# Edits to a nanobody designed against Halomonas Cas2

The target is the CRISPR-associated endonuclease Cas2 from Halomonas.

Target sequence: MAVTGVNWLVCYDIRDSRRLRRVHRCCRHWGMPLQRSVFACALKAEDLGVMIEELRSLMDEGEDDVRLYPIEDLANAIIQGTTRLPLMVESLIRMQQQGIVDDDREPEG

Starting nanobody, numbered sequentially: QVQLVESGGGLVQPGRSLRLSCAASGYLSDYFRAAWYRQAPGKQRELVASILDSGKAFYADSVKGRFTISRDNGKNTVYLQMNSLKPEDTAVYYCNVGRIDYWGQGTQVTVSS

Here is the predicted structure of the unmutated complex.
Amino acid sequence: MAVTGVNWLVCYDIRDSRRLRRVHRCCRHWGMPLQRSVFACALKAEDLGVMIEELRSLMDEGEDDVRLYPIEDLANAIIQGTTRLPLMVESLIRMQQQGIVDDDREPEG
Amino acid sequence: QVQLVESGGGLVQPGRSLRLSCAASGYLSDYFRAAWYRQAPGKQRELVASILDSGKAFYADSVKGRFTISRDNGKNTVYLQMNSLKPEDTAVYYCNVGRIDYWGQGTQVTVSS
């Protein structure tokens, strides 16, 4: 798999439901979901900087945790457990071709 | 579902300015994030600028200081003011509001002598 940018795992633990929804929607603009609160992003260094600043503005640094880990690529991932990860591989292909439909509106109360 | 119509592109000389508009069919105020992306021939789509409902804006390094994103909820429109255009800014520009997978036709910006 040829990628023009560095692969990143973006993992988060957000304590507030409104902030969690916003962080999740933000990550959907940047990458592909792998599992709950974990995204894979293929990003140029410039894009990584913008993503970091967006995430920082959406989180509460006193309560929340956002971590970004560089990884080699997804082609060599070891997948164990439920069928969800195999579906994620197929979903990533589908998302690249068609995208995932998601509502980015603020939740109402 | 929101419908998006980009406009304002064109052919311009380096150093000139353009203002892109993105008209949304729904209420722009319902969306916490709006953004402009661009895709040059043979390249991946990349973020140019984004703006949150708070008014806070973020820019790719290649456009900082030259481009300004804004949103006008009253006019239901997202704007991208592009100053000091360079040939490397040549691309189709797309706006995105709400759904990550929903894209309009885009508007072509060509910067050439």

All structures and binding effects described here come from computation, not experiment.

## Mutant 1: R33L

R33L is predicted to make the binder less potent than the parent sequence. In CDR1, R33 packs against and hydrogen-bonds to target H29 and forms a salt bridge with target E54. Leucine can make neither polar interaction, which may explain why the mutant has no reliable pose. The edit is dropped.

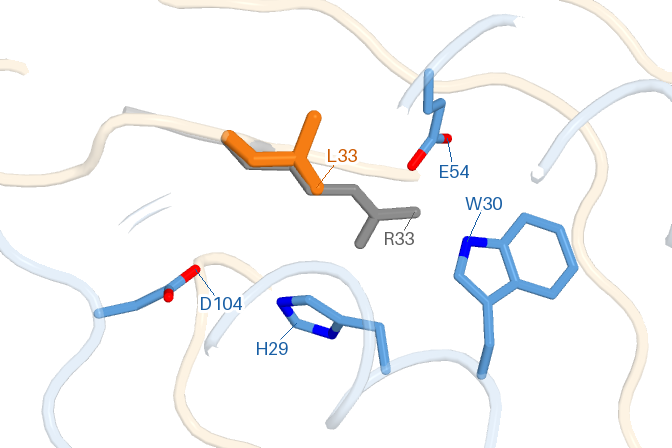
R33L overlaid on the parent pose by target H29, W30 and E54, with the old side chain gray, the new one orange and target residues blue. These views use one predicted model apiece and draw its polar contacts as dashes; the text follows the consensus of the predictions, so the two can differ.

## Mutant 2: F32W + I100D

The F32W + I100D mutant is modelled as roughly equivalent to the parent sequence in binding. In CDR1, F32 rests on target R22, L58 and D104, whereas W32 lies against target R25 and C26 in a shifted pose. CDR3 position 100 goes from marginal contact to nothing steady. Binder K64 gains a salt bridge with target E53, while binder Y31 leaves target R105. These exchanges may cancel out, and neither edit is kept.

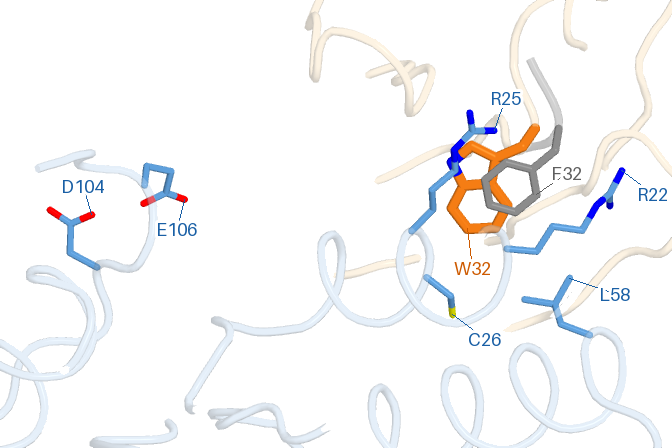
F32W near target R22, R25, C26 and L58.

## Mutant 3: F32E + R33M + R99S + I100T

For F32E + R33M + R99S + I100T, the predicted binding outlook is negative. No dependable pose emerges. The edits remove the F32 ring, the R33 bonds to target H29 and E54, and the packing of CDR3 R99 on target V101. The CDR1 losses are plausible causes, but no edit is isolated. The parent sequence stays.

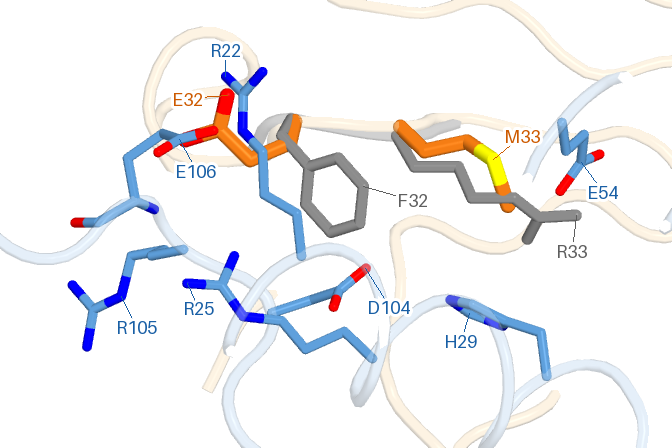
F32E + R33M overlaid on the parent pose near target R22, R25, H29 and E54.

## Mutant 4: D53P

The D53P mutant is expected to bind more weakly than the parent sequence. D53, in CDR2, forms a salt bridge with target R22. Proline removes that charge and restricts the loop backbone, and either effect could explain why the complex cannot be modelled with confidence. D53 is retained.

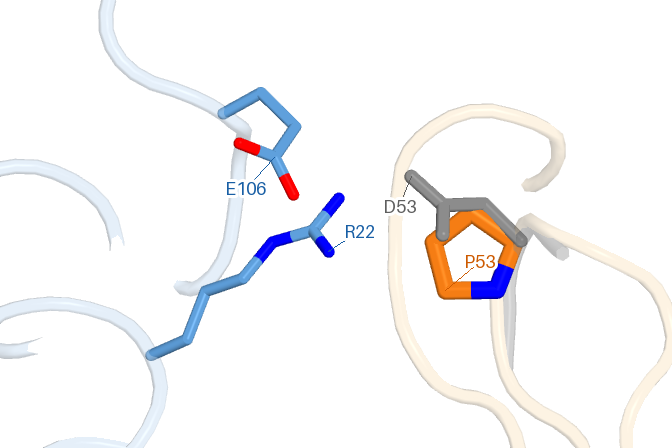
D53P overlaid on the parent pose near target R22 and E106.

## Mutant 5: R99P

R99P is predicted to make the binder far more potent than the parent sequence. R99 packs on target V101, whereas P99 only grazes target H29 in a shifted pose, and binder Y31 loses its contact with target R105. These contacts do not explain the gain. Proline may hold CDR3 in a suitable shape, and it removes a positive charge near an arginine-rich target helix. This mutant becomes the parent sequence.

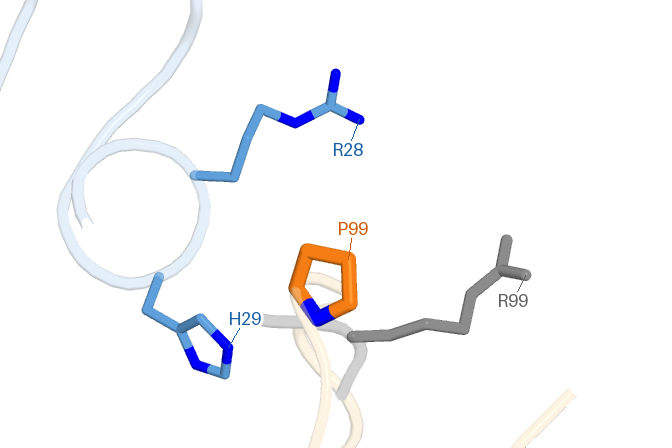
R99P near target R28 and H29, with the old binder overlaid on the new pose.

## Mutant 6: L28I + Y31F + K56N + I100P

Set against the parent sequence, L28I + Y31F + K56N + I100P is a stronger binder in the model. Binder positions 28, 31 and 100 have no steady target contact before or after, and K56N in CDR2 loosens the packing on target S57. Elsewhere, framework Y37 comes to rest on target H29, and a like-charge approach between binder E46 and target E46 disappears. The benefit may therefore be indirect, and no single edit can be credited. All four are carried forward.

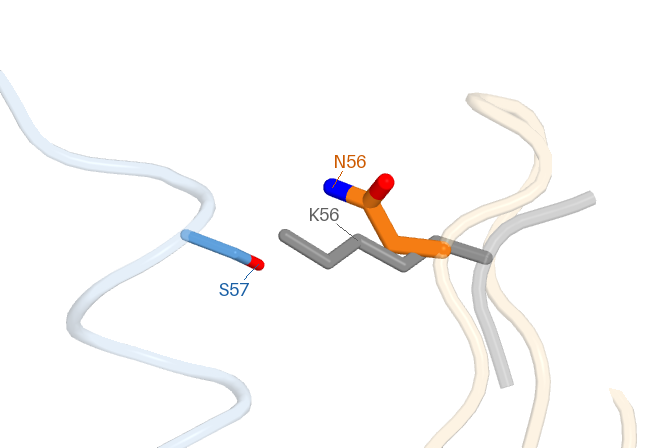
K56N beside target S57.

## Mutant 7: S29E + A34T

The computed binding outlook for S29E + A34T is positive relative to the parent sequence. Neither CDR1 position contacts the target steadily, before or after, but the backbone of binder P99 gains a hydrogen bond to target R25. The edits may settle the loops, and binder E29 may complement the basic target helix from a distance. Both join the parent sequence.

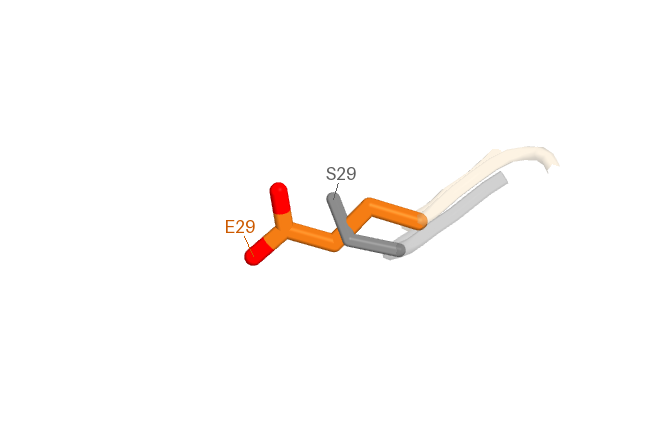
S29E with the old binder overlaid on the new pose and no target residue close enough to be drawn.

## Mutant 8: N56S + A57T + F58Y + P99I

The N56S + A57T + F58Y + P99I mutant is expected to bind far more weakly than the parent sequence. The pose shifts. In CDR2, F58 packs on target E53, E54 and S57, but Y58 moves to target V50 and E46, hydrogen-bonding to the latter; S56 and T57 make little or no contact. P99 lies on target R25, R28 and H29, whereas I99 moves to target R22, R25 and C26 without the backbone hydrogen bond. Binder F32 leaves target R25 and C26 for E54 and S57. A new salt bridge from binder D30 to target R22 apparently cannot compensate, and the edits are dropped.

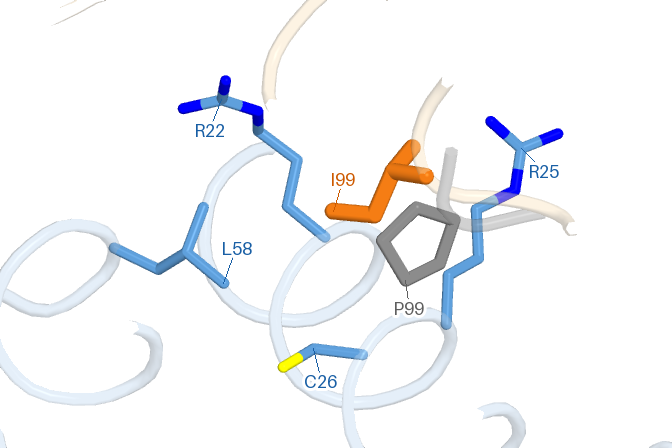
P99I near target R22, R25, C26 and L58, with the old binder overlaid on the new pose.

## Mutant 9: F32N + D101E

F32N + D101E is predicted to leave the binder far less potent than the parent sequence. F32 covers target R22, R25, C26 and L58, while the small, polar N32 reaches only R25. In CDR3, E101 keeps the hydrogen bond of D101 to target H29 and adds packing. Framework L47 loses its backbone hydrogen bond to target D47. Lost ring packing is the likelier cause, though it is not isolated. Neither edit is kept.

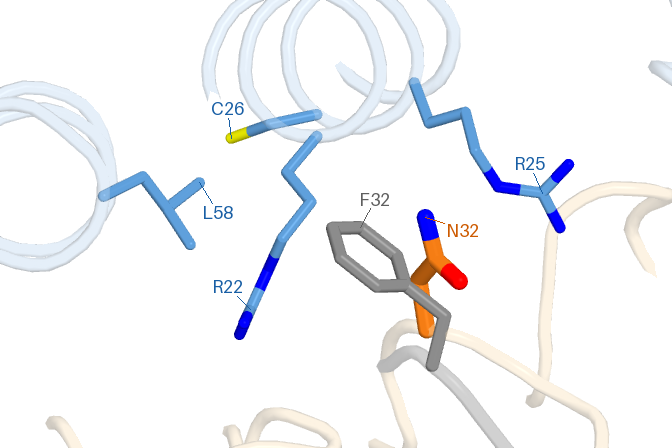
F32N near target R22, R25, C26 and L58.

## Mutant 10: N56T + F58T

Compared with the parent sequence, N56T + F58T is a much weaker binder in the model. T56 packs more closely on target S57, but T58 contacts target V50 and E53 in place of the E53, E54 and S57 stretch under F58. The framework also loses two links, from binder E46 to target K44 and from binder L47 to target D47. Threonine is probably too small to replace the ring. The parent sequence is unchanged.

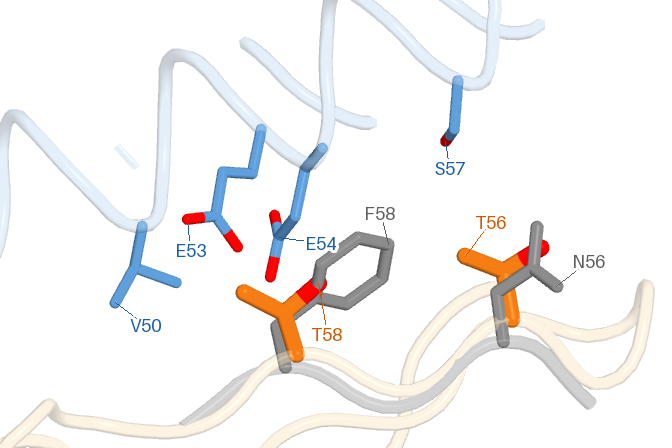
N56T + F58T near target V50, E53, E54 and S57.

## Mutant 11: F32I + S50N + D53S + P99S

For F32I + S50N + D53S + P99S, the predicted binding outlook is strongly negative. The model finds no credible pose. The edits replace the F32 ring, the hydrogen-bond partner of target E54 (CDR2 S50), the salt-bridge partner of target R22 (D53) and the proline on target R25, R28 and H29. Their effects cannot be separated, and all are discarded.

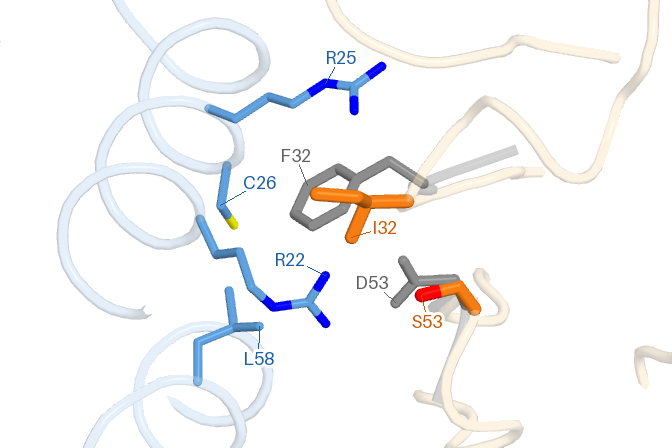
F32I + D53S overlaid on the parent pose near target R22, R25, C26 and L58.

## Mutant 12: F58T + P99Q

The F58T + P99Q mutant is expected to show far weaker binding than the parent sequence. T58 again gives up target E54 and S57, and Q99 only brushes target R28 and H29, without the bond to R25. Binder N56 gains packing on target S57, but framework Y37, E46 and L47 each lose an interaction. The binder appears less well seated across the interface, and neither edit is kept.

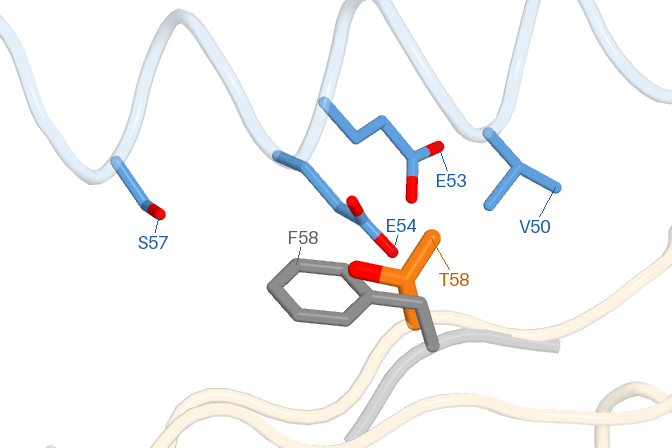
F58T near target V50, E53, E54 and S57.

## Mutant 13: F32M + R33Y

F32M + R33Y is predicted to render the binder much less potent than the parent sequence. No reliable pose is found. Methionine lacks the flat face that F32 presents to the target, and tyrosine cannot replace the salt bridge from R33 to target E54. Either loss could be responsible. Both edits are dropped.

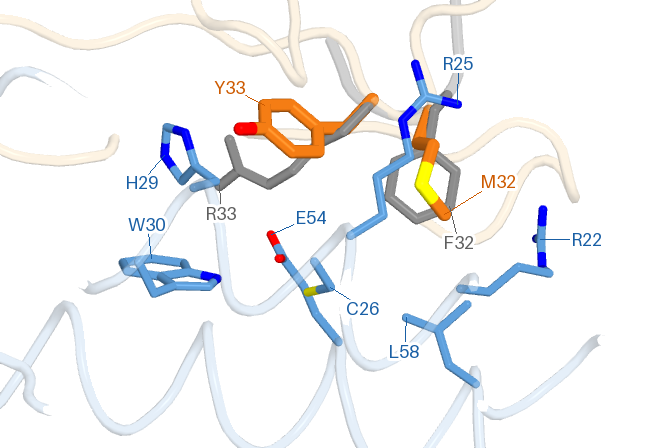
F32M + R33Y overlaid on the parent pose near target R22, R25, C26, H29, E54 and L58.

## Mutant 14: F58Y

Set against the parent sequence, the F58Y mutant is computed to be a far weaker binder. Y58 packs on target V50 and E53, giving up the F58 contacts with target E54 and S57, and binder P99 loses its hydrogen bond to target R25. Only a hydroxyl is added, so this site seems to need a close, nonpolar fit as well as a ring. F58Y may thus account for much of the loss in mutant 8. F58 is retained.

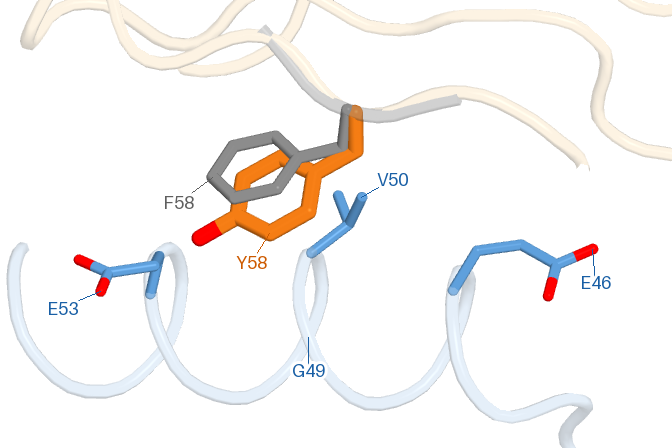
F58Y near target E46, G49, V50 and E53, with the old binder overlaid on the new pose.

## Mutant 15: P99I + P100G

The modelled binding outlook for P99I + P100G is strongly negative relative to the parent sequence. I99 keeps only a slight contact with target R25, and G100, like P100, has no steady partner. Binder D101 loses its hydrogen bond to target H29, and the framework links to target K44 and D47 are lost too. Removing both prolines probably makes CDR3 too flexible. They stay in the parent sequence.

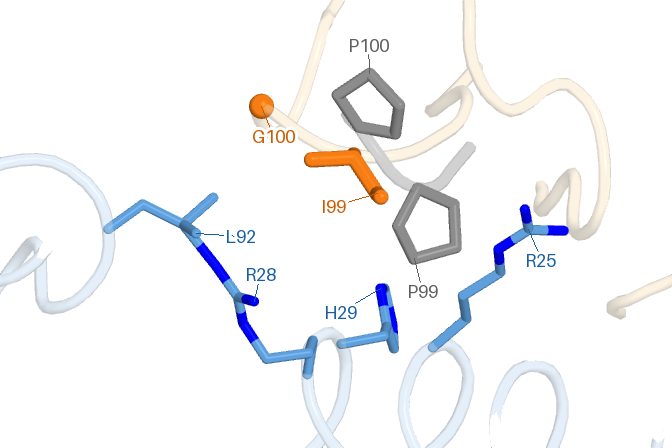
P99I + P100G near target R25, R28, H29 and L92.

## Mutant 16: F32Q + S50R + Y59M + P99E

The F32Q + S50R + Y59M + P99E mutant is expected to bind far less well than the parent sequence. Its pose is unresolved. The F32 ring and P99 give way to flexible polar residues, and arginine may crowd the site where S50 bonds to target E54. CDR2 Y59 has only marginal contact with target V50 to lose. No edit can be singled out, and none is kept.

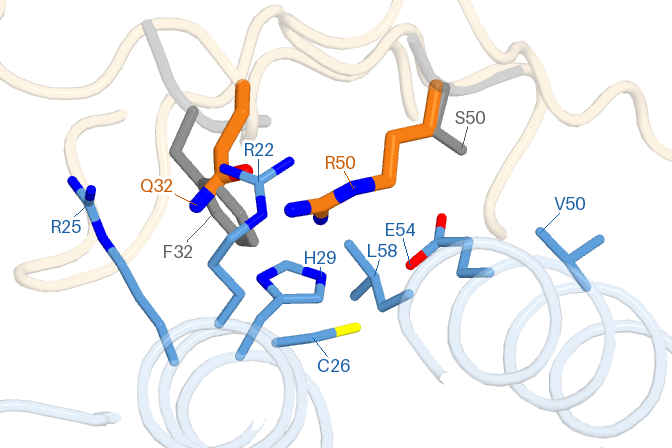
F32Q + S50R overlaid on the parent pose near target R22, R25, C26, H29, E54 and L58.

## Mutant 17: F32P + T34M + N56R + P99R

F32P + T34M + N56R + P99R is predicted to make the binder far less potent than the parent sequence. P32 keeps only target R22 among the F32 partners, M34 has no steady contact, and R99 brings a like charge close to target R28. R56 hydrogen-bonds to target S57, and the backbones of binder D30 and G98 bond to target R25 and H29. Repulsion and lost packing presumably outweigh these gains, as do the broken framework links to target K44 and D47. The edits are dropped.

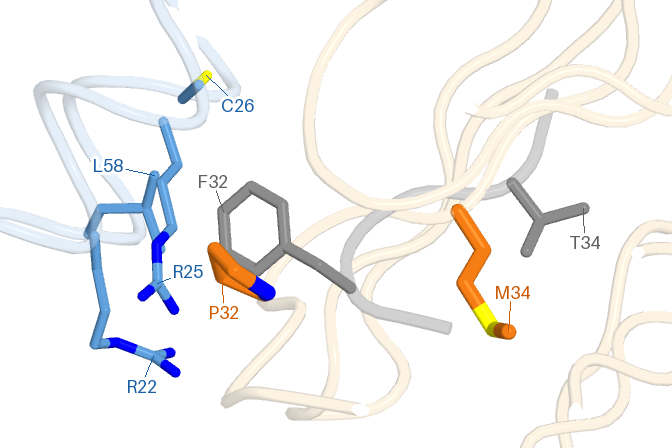
F32P + T34M near target R22, R25, C26 and L58.

## Final design

Mutant 7 is the best design overall and is predicted to bind far better than the starting nanobody, with a confidently modelled interface. It carries L28I + S29E + Y31F + A34T + K56N + R99P + I100P.

Final sequence: QVQLVESGGGLVQPGRSLRLSCAASGYIEDFFRTAWYRQAPGKQRELVASILDSGNAFYADSVKGRFTISRDNGKNTVYLQMNSLKPEDTAVYYCNVGPPDYWGQGTQVTVSS

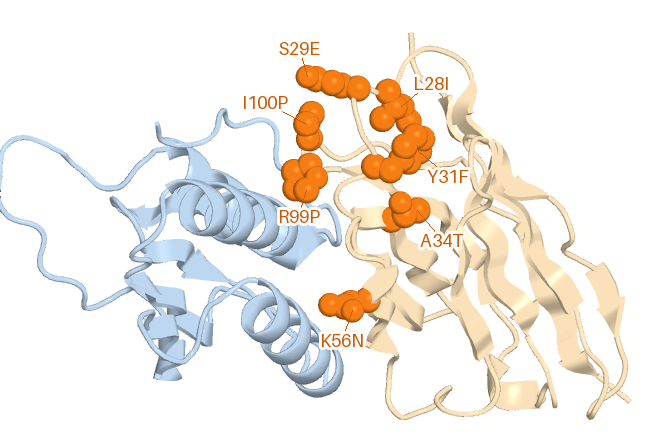
The final complex, with the target pale blue, the binder pale orange and side chains that differ from the start as orange spheres.

## What the predictions favor

The predictions favor a binder that spans two helical stretches of the target, the basic R22 to H29 and the largely acidic D47 to L58. Binder position 32 suits an aromatic ring over target R22, R25, C26 and L58, although it is only edited in combinations. Position 33 favors arginine, which links target H29 and E54. Position 58 favors phenylalanine on target E53, E54 and S57. Position 99 favors proline against target R25, R28 and H29, and R99P is the only edit shown to help on its own.

Around this core, binder D53 and D30 pair with target R22 and R25, binder S50 bonds to target E54, and binder Y37 and D101 bond to target H29. The framework contributes as well: binder E46 pairs with target K44, and binder L47 packs on target W30 and V50.

The predictions disfavor non-aromatic residues at binder position 32, loss of the charges at 33 or 53, tyrosine or threonine at 58, and replacement of P99, including by a positive residue near target R28.